Client: The target is the DUF1059 domain-containing protein from Imtechella halotolerans, and the binder is an antibody Fv, with residues numbered sequentially along each chain.
Target sequence: MGETKKPNIMGKMLLCRDLGFDCDGIIHAKTENEIIRIASEHAAEIHEVEELTSTMIAKIKSAIREEG
Starting heavy and light chains: VH: QVQLVQSGAEVKKPGSSVKVSCKASGGSIIYYVISWVRQAPGQGLEWMGWIDLLDDKINYAQKFQGRVIITADESSNTAYMELNSLKSEDTAVYYCAKEGFGEGPGYIEYLPGAFDIWGQGTMVTVSS VL: DIVLTQTPLSLPVSLGDQASISCRSSQSLLDSDGNTYLHWYLQKPGQSPKLLIYKVSNRFSGVPDRFSGSGSGTDFTLKISRVEAEDLGVYFCSQTLNSESYTFGAGTKLELK

Folding the sequences together gives this model.
Amino acid sequence: MGETKKPNIMGKMLLCRDLGFDCDGIIHAKTENEIIRIASEHAAEIHEVEELTSTMIAKIKSAIREEG
Amino acid sequence: QVQLVQSGAEVKKPGSSVKVSCKASGGSIIYYVISWVRQAPGQGLEWMGWIDLLDDKINYAQKFQGRVIITADESSNTAYMELNSLKSEDTAVYYCAKEGFGEGPGYIEYLPGAFDIWGQGTMVTVSS
Amino acid sequence: DIVLTQTPLSLPVSLGDQASISCRSSQSLLDSDGNTYLHWYLQKPGQSPKLLIYKVSNRFSGVPDRFSGSGSGTDFTLKISRVEAEDLGVYFCSQTLNSESYTFGAGTKLELK
């Protein structure tokens, strides 16, 4: 297991687990929409989910946390 | 996995326009920030603008404001860059590129201004 | 616009040499979110640029550990501890500040003596 990089001082985060996936990743970004971009590519790449439904997007938005 | 494939080379006359396409595969373009970057022969990289469908925003470099039009079509998963009033100094390879993210143990982070996937480039030659 | 000045413009090396490339910004690149979005690319002949280092010092996926980046504020450095043949090409730094416009340095050509 390598070193965990510190999150941004200011910005937004989302736990991968909060997307409903069984994973431990933390998603960091400056804005809500940047979180959604990562979530879309991560879901497609890692969890074989190509499209985010409106329900999933709402869930993502409600689970986003502030950093700093 | 994600790929950006651009339209073929073009030869244009001064005063005309060119429209270069950039088709995405392996993901939906609505979630990307796509930039257009050009490179004149033997020269460096010059950013032209970006389009962001998720935020419904477009931003143009000041140098190209008024001459460049960047668009995207979700149904064809394709971004476009149109450059008008072409001059010989517009001869360049035109790239599309998407902003990416960095990964490490236990984290993923969005990277403003970091282009992780680039198209293959489209040579546009402007000659009289 | 923020200007990135790269030095040297041409860097002749022998394989196995240590190489050092500078990128200086006309103003601080410290973003309002506390990050510095200074990135490095390598463009090999006939290819598209490839992301090498992001946020000053982070190696992108698949980038060998002989590449390292450092710096803060206005002064940034890319180092290659042992140049290999596949490292030859043009290196560009790039920046964005507050996610607005983007600029690139003019490039540094790493080439054999």

Consultant: Every structure and every outcome discussed here is computed; none of it has been measured.

Client: Take heavy L54N in CDR-H2 together with light Y54I in the framework. What do the old residues do?

Consultant: Heavy L54 rests against the target's N33 and I36, while light Y54 has no steady contact. The double mutant is predicted to weaken binding by a wide margin, so the starting design remains the incumbent. Neither new side chain gets a reliable modelled placement. A likely reason is that polar asparagine gives up leucine's nonpolar contact with I36, though the light swap came along too.

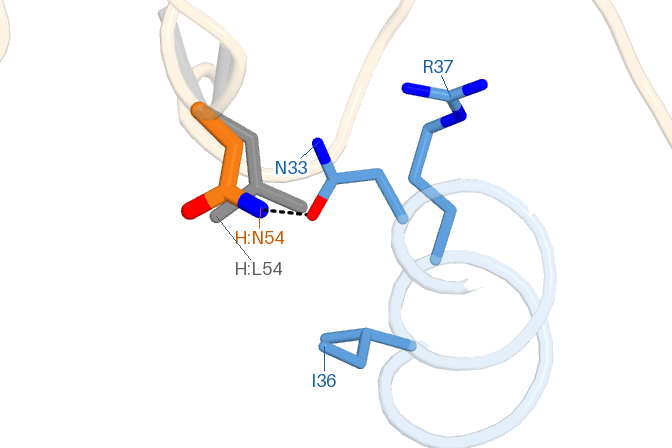
Close-up of heavy L54N, with the old side chain in gray, the new one in orange and target residues N33, I36 and R37 in blue. Here and below, any dashes link polar atoms that lie close in one sampled model; the discussion ignores those that don't recur across predictions.

Client: Now heavy D52Y in CDR-H2 with heavy E109H in CDR-H3. D52 forms a salt bridge with the target's R37, and E109 sits against its H28.

Consultant: This mutant comes out far behind in the prediction, and the incumbent stays. Again the model finds no trustworthy position for either new residue. Tyrosine carries no negative charge to pair with R37, which probably hurts. How much histidine at 109 adds can't be separated.

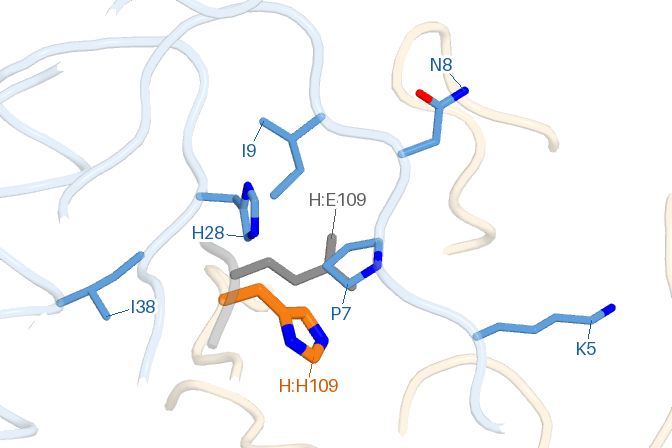
Close-up of heavy E109H, with target residues K5, P7, N8, I9, H28 and I38.

Client: What about two prolines, heavy G26P in CDR-H1 and light Y102P in CDR-L3?

Consultant: Neither old residue holds a steady contact with the target. The mutant is expected to be a stronger binder and becomes the incumbent. Heavy P26 now lies against the target's A44, whereas light P102 still touches nothing steadily. The heavy swap may help by adding a small nonpolar contact that glycine, lacking a side chain, can't make. That is an inference, since the two were changed together.

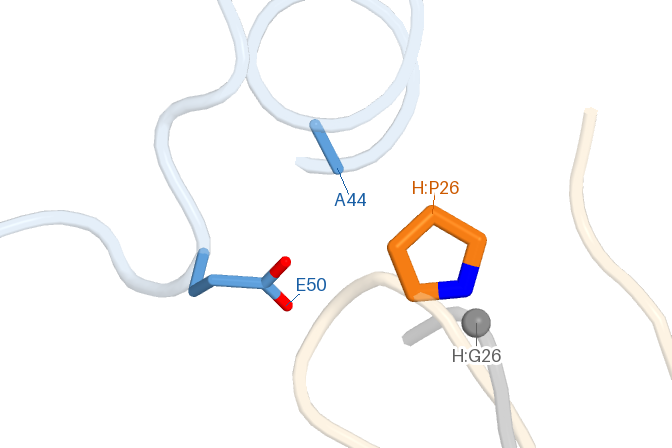
Close-up of heavy G26P, with target residues A44 and E50.

Client: On that new incumbent, try heavy I108M and heavy E109L, neighbors in CDR-H3.

Consultant: I108 pairs backbone to backbone with the target's I26 and H28, and its side chain leans on I27 and I38. E109 only grazes H28 and I38. The prediction puts this mutant ahead, and both swaps are carried forward. M108 keeps the backbone pairing and the two isoleucine contacts, and also reaches C16; L109 settles against H28. Longer, nonpolar methionine plausibly covers more of this greasy patch, but leucine may share the credit.

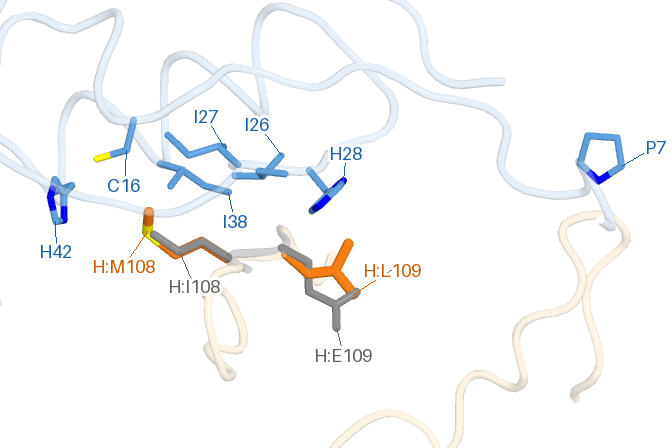
Close-up of heavy I108M and heavy E109L, with target residues P7, C16, I26, I27, H28, I38 and H42.

Client: Four at once: heavy Y32S in CDR-H1, heavy D52G and L54I in CDR-H2, and light Y37I in CDR-L1.

Consultant: In the incumbent, Y32 rests on the target's E41, D52 bridges to R37, L54 touches N33 and R37, and light Y37 grazes K30. Binding is predicted to weaken greatly, so none of the four is kept. S32, G52 and light I37 have no steady contacts. I54 does hold on, touching N33 and I36 and adding a backbone H-bond to N33. The lost charge pair with R37 is a reasonable suspect, as glycine has nothing to replace it.

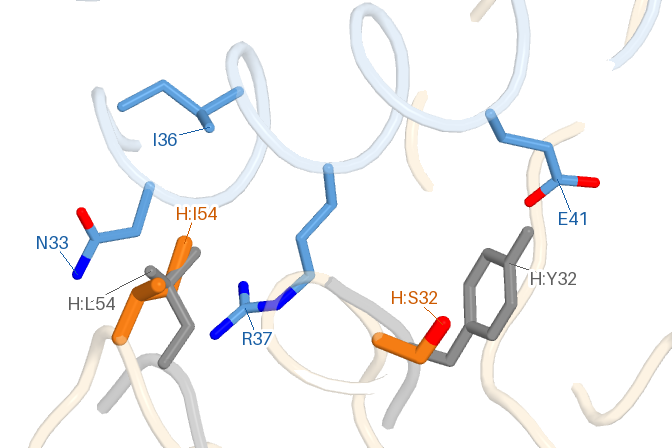
Close-up of heavy L54I and heavy Y32S, with target residues N33, I36, R37 and E41.

Client: Suppose heavy P26G and heavy M108I go in together. P26 sits on the target's A44, and M108 covers C16, I27 and I38 while pairing with I26 and H28.

Consultant: That mutant is expected to be a weaker binder, and the incumbent keeps both residues. G26 merely brushes A44 and E50. I108 retains the backbone pairing and both isoleucines but no longer reaches C16. Less nonpolar contact is the probable cause, even though heavy Y31 gains an H-bond to the backbone of L52. Which swap costs more is unknown.

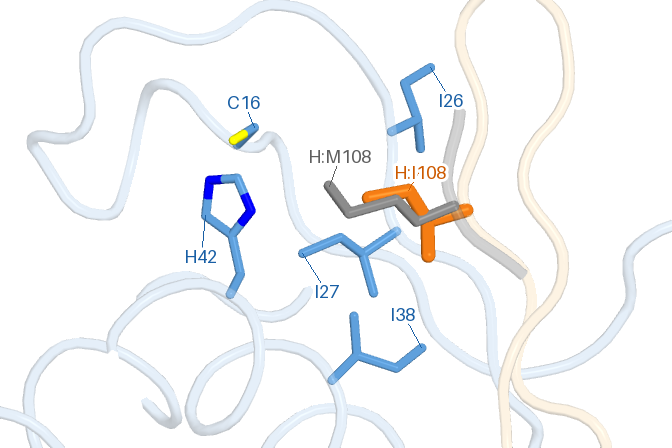
Close-up of heavy M108I, with target residues C16, I26, I27, I38 and H42.

Client: Next, heavy Y31V in CDR-H1 and heavy G106R in CDR-H3.

Consultant: Y31 lies across the target's I36, R37 and S40, and G106 pairs backbone to backbone with I26. Together the swaps are predicted to diminish binding severely; the incumbent is unchanged. V31 keeps contact with S40 and makes a backbone H-bond to R37, but R106 loses its pairing and the whole pose shifts. Bulky, charged arginine probably suits that spot poorly, though V31 changed at the same time.

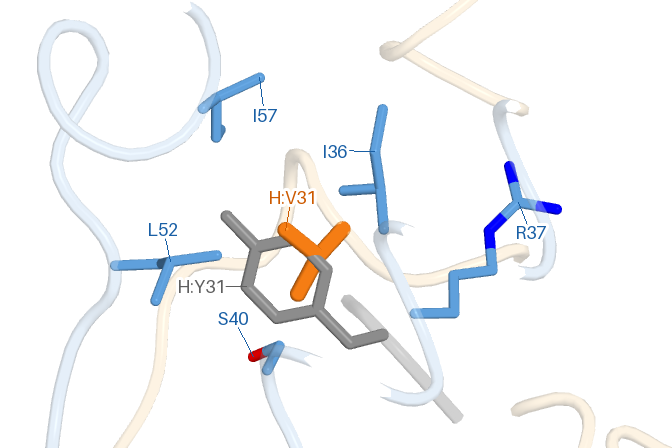
Close-up of heavy Y31V, with target residues I36, R37, S40, L52 and I57.

Client: Two small changes, then: heavy G27A in CDR-H1 and heavy Y110F in CDR-H3.

Consultant: G27 makes a backbone H-bond to the target's E50. Y110 pairs through its backbone with H28 and lies against A29, E34, R37 and I38. For such modest swaps the predicted loss is large, and the incumbent stands. A27 only grazes its surroundings, while F110 keeps everything but A29. These contacts don't account for the size of the drop.

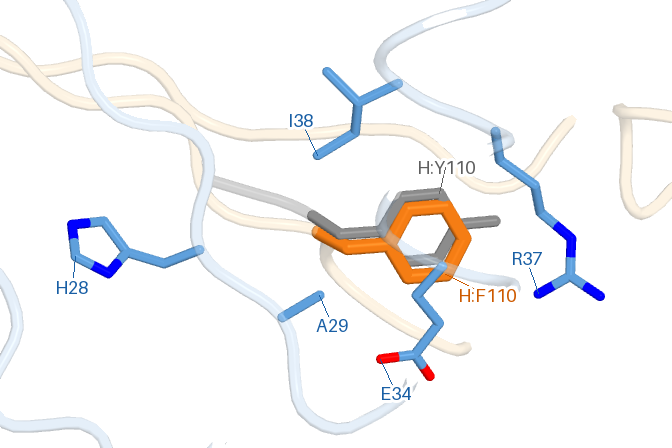
Close-up of heavy Y110F, with target residues H28, A29, E34, R37 and I38.

Client: Consider heavy Y31S, D55G and F101V, one in each heavy CDR, plus light T96G in CDR-L3.

Consultant: Y31 covers the target's I36, R37 and S40. D55 bridges to R37 and H-bonds to N33, F101 rests on I38 and E41, and light T96 touches nothing steadily. This mutant is predicted to strengthen binding, so all four swaps enter the incumbent. S31 H-bonds to S40, V101 keeps I38, G55 hardly meets the target, and light G96 remains out of contact. Elsewhere, heavy I30 gains L52 and heavy L54 regains I36. Smaller side chains may let the loops settle closer, but no single swap can be credited.

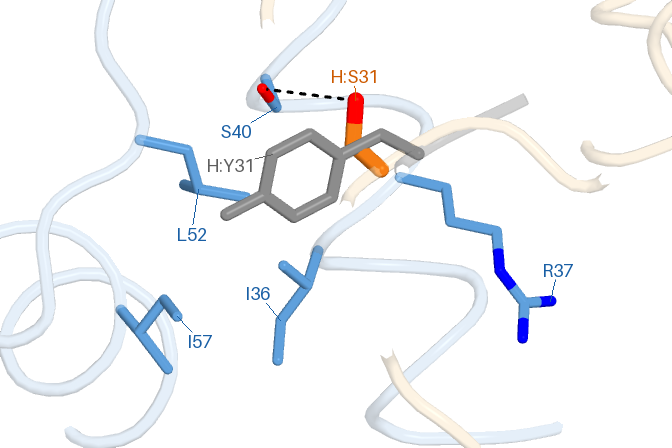
Close-up of heavy Y31S, with target residues I36, R37, S40, L52 and I57.

Client: From there, heavy S31P with heavy Y32H, both in CDR-H1?

Consultant: S31 holds its H-bond to the target's S40, and Y32 lies on E41. The mutant comes out behind in the prediction, and the incumbent stays. P31 actually touches more, reaching R37, S40 and L52, with a backbone H-bond to R37. H32 only skims E41, however, and heavy V2 and P26 lose contacts nearby. Proline's lack of a polar side chain may matter, since it can't replace serine's H-bond.

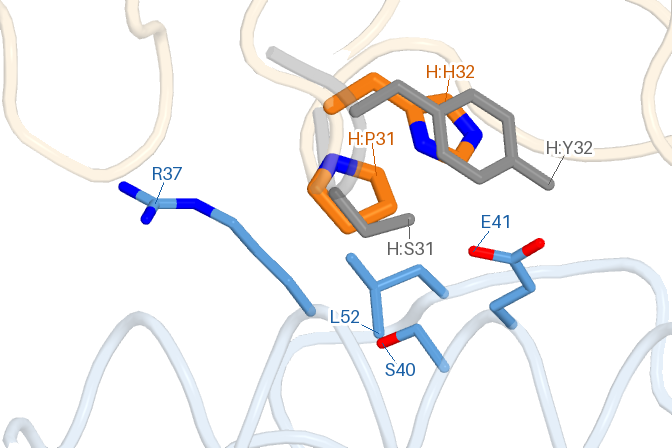
Close-up of heavy S31P and heavy Y32H, with target residues R37, S40, E41 and L52.

Client: And heavy S28G in CDR-H1 with heavy G55L in CDR-H2?

Consultant: S28 pairs backbone to backbone with the target's E50, while G55 just grazes N33 and R37. Expect a much weaker binder, on the model's account; neither swap is kept. G28 loses the pairing, and L55 touches no more than glycine did. The missing backbone bond is one plausible cause, with the two effects still entangled.

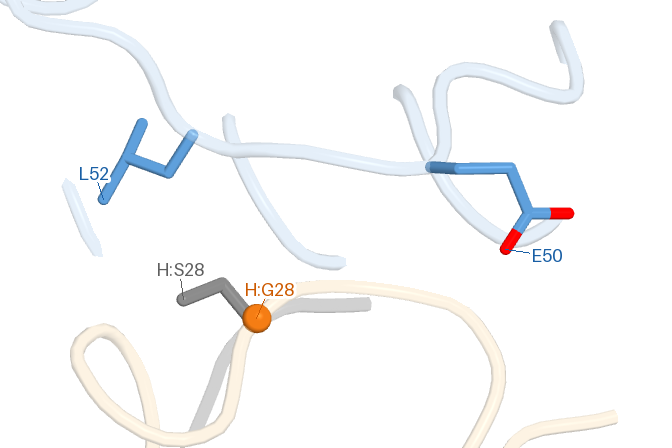
Close-up of heavy S28G, with target residues E50 and L52.

Client: Staying in CDR-H1, heavy G27L and heavy V33G.

Consultant: G27 skims the target's A44 and E50, and V33 leans on R37. The pair is predicted to weaken binding drastically, leaving the incumbent in place. No dependable placement emerges for L27 or G33. Leucine may simply be too large for position 27, but removing valine's side chain could be equally to blame.

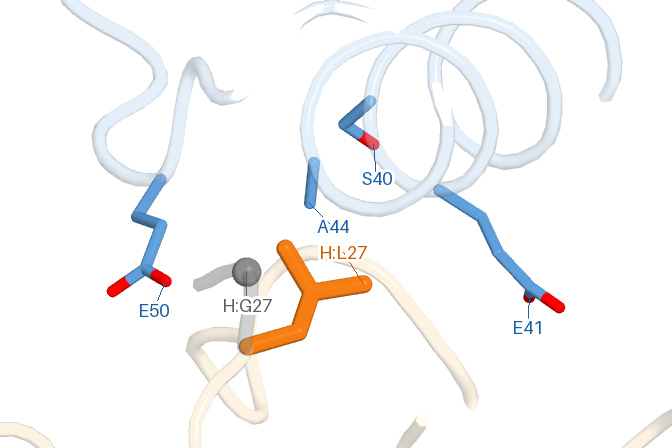
Close-up of heavy G27L, with target residues S40, E41, A44 and E50.

Client: Another set of four: heavy P26G and S31L in CDR-H1, heavy L54F in CDR-H2, and light D33N in CDR-L1.

Consultant: P26 sits on the target's A44 and E50, S31 H-bonds to S40, L54 touches N33 and I36, and light D33 forms a salt bridge with K30. The mutant falls far behind in the prediction, and the incumbent holds. F54 keeps both of leucine's contacts and L31 rests on S40 and E41, but G26 has no steady contact and light N33 moves to the target's I9 as the pose shifts. Neutral asparagine can't maintain the charge pair with K30, a likely part of the loss.

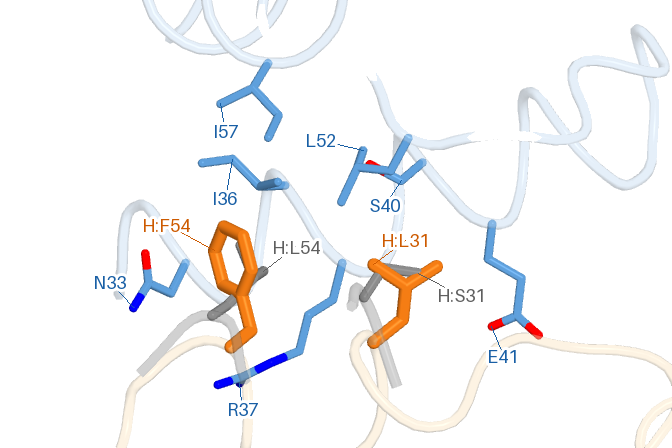
Close-up of heavy L54F and heavy S31L, with target residues N33, I36, R37, S40, E41, L52 and I57.

Client: On the light chain alone, D31R and S32D, both in CDR-L1?

Consultant: D31 barely meets the target's K30, and S32 has no steady contact. Predicted binding is about the same, so the incumbent is retained. Neither R31 nor D32 finds a steady partner, which fits the flat result.

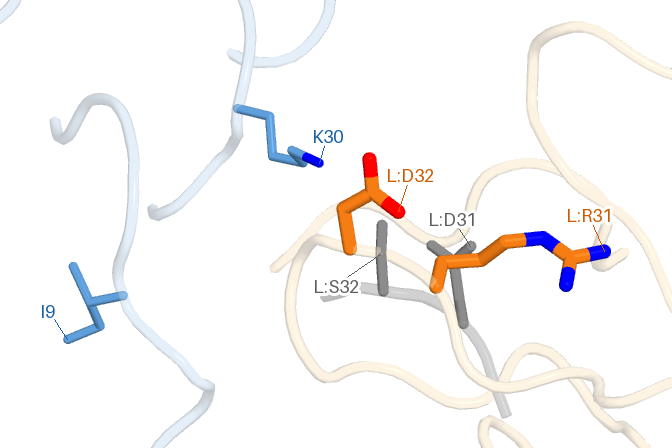
Close-up of light D31R and light S32D, with target residues I9 and K30.

Client: Then heavy L54I in CDR-H2 with heavy Y110R in CDR-H3.

Consultant: L54 rests on the target's N33 and I36, and Y110 on E34, R37 and I38. This mutant is predicted to diminish binding by a large margin and isn't adopted. Neither replacement is placed with confidence. Arginine at 110 would bring positive charge near the target's R37, a plausible source of repulsion, though I54 is part of the same mutant.

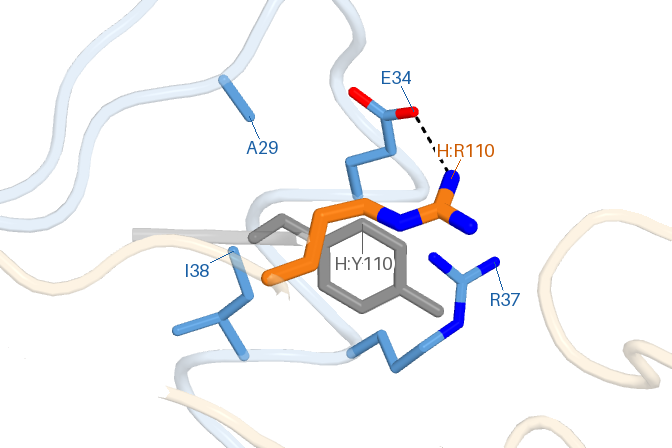
Close-up of heavy Y110R, with target residues A29, E34, R37 and I38.

Client: Which design stands as the overall best?

Consultant: The incumbent with heavy G26P, Y31S, D55G, F101V, I108M and E109L, plus light T96G and Y102P. It is predicted to be a far stronger binder than the starting design, though its modelled interface is only moderately certain.
Final heavy and light chains: VH: QVQLVQSGAEVKKPGSSVKVSCKASPGSIISYVISWVRQAPGQGLEWMGWIDLLGDKINYAQKFQGRVIITADESSNTAYMELNSLKSEDTAVYYCAKEGVGEGPGYMLYLPGAFDIWGQGTMVTVSS VL: DIVLTQTPLSLPVSLGDQASISCRSSQSLLDSDGNTYLHWYLQKPGQSPKLLIYKVSNRFSGVPDRFSGSGSGTDFTLKISRVEAEDLGVYFCSQGLNSESPTFGAGTKLELK

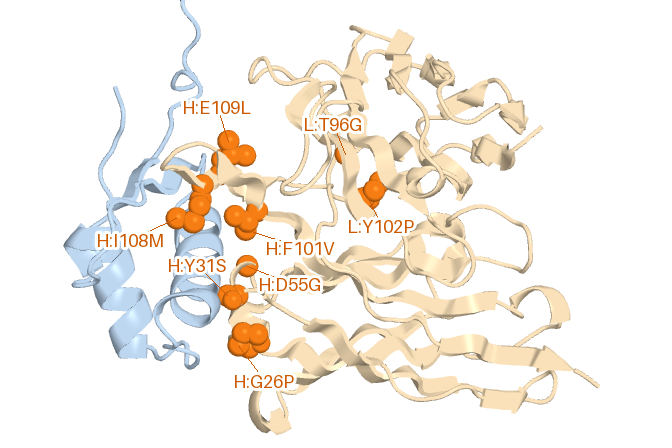
The whole final complex, target pale blue and binder pale orange, with the side chains that differ from the start as orange spheres.

Client: So what does this target want from a binder?

Consultant: The predictions favor a heavy chain that matches a mixed surface. At 52, keep an acid for the target's R37: both tyrosine and glycine appear only in much weaker mutants. At 54, leucine is the safest choice beside N33 and I36; asparagine, isoleucine and phenylalanine all sit in losing sets, although the last two can keep the contacts. At 110, keep tyrosine, since phenylalanine and arginine both accompany large losses. At 108, a long nonpolar side chain such as methionine suits the patch around C16, I27 and I38.

In CDR-H1, the predictions favor proline at 26, a small residue at 27, serine at 28, serine at 31, tyrosine at 32 and valine at 33. Glycine at 106 looks worth keeping for its backbone pairing with I26. An acid at 55 seems dispensable while D52 remains, but leucine there is no improvement. On the light chain, D33 is worth keeping opposite K30, while 31 and 32 appear tolerant.

Avoid losing the charge partner of R37, placing positive charge beside it, or crowding the glycines at 27 and 106. Nearly all these swaps were tested in company, so each preference is a lead, not a proven effect.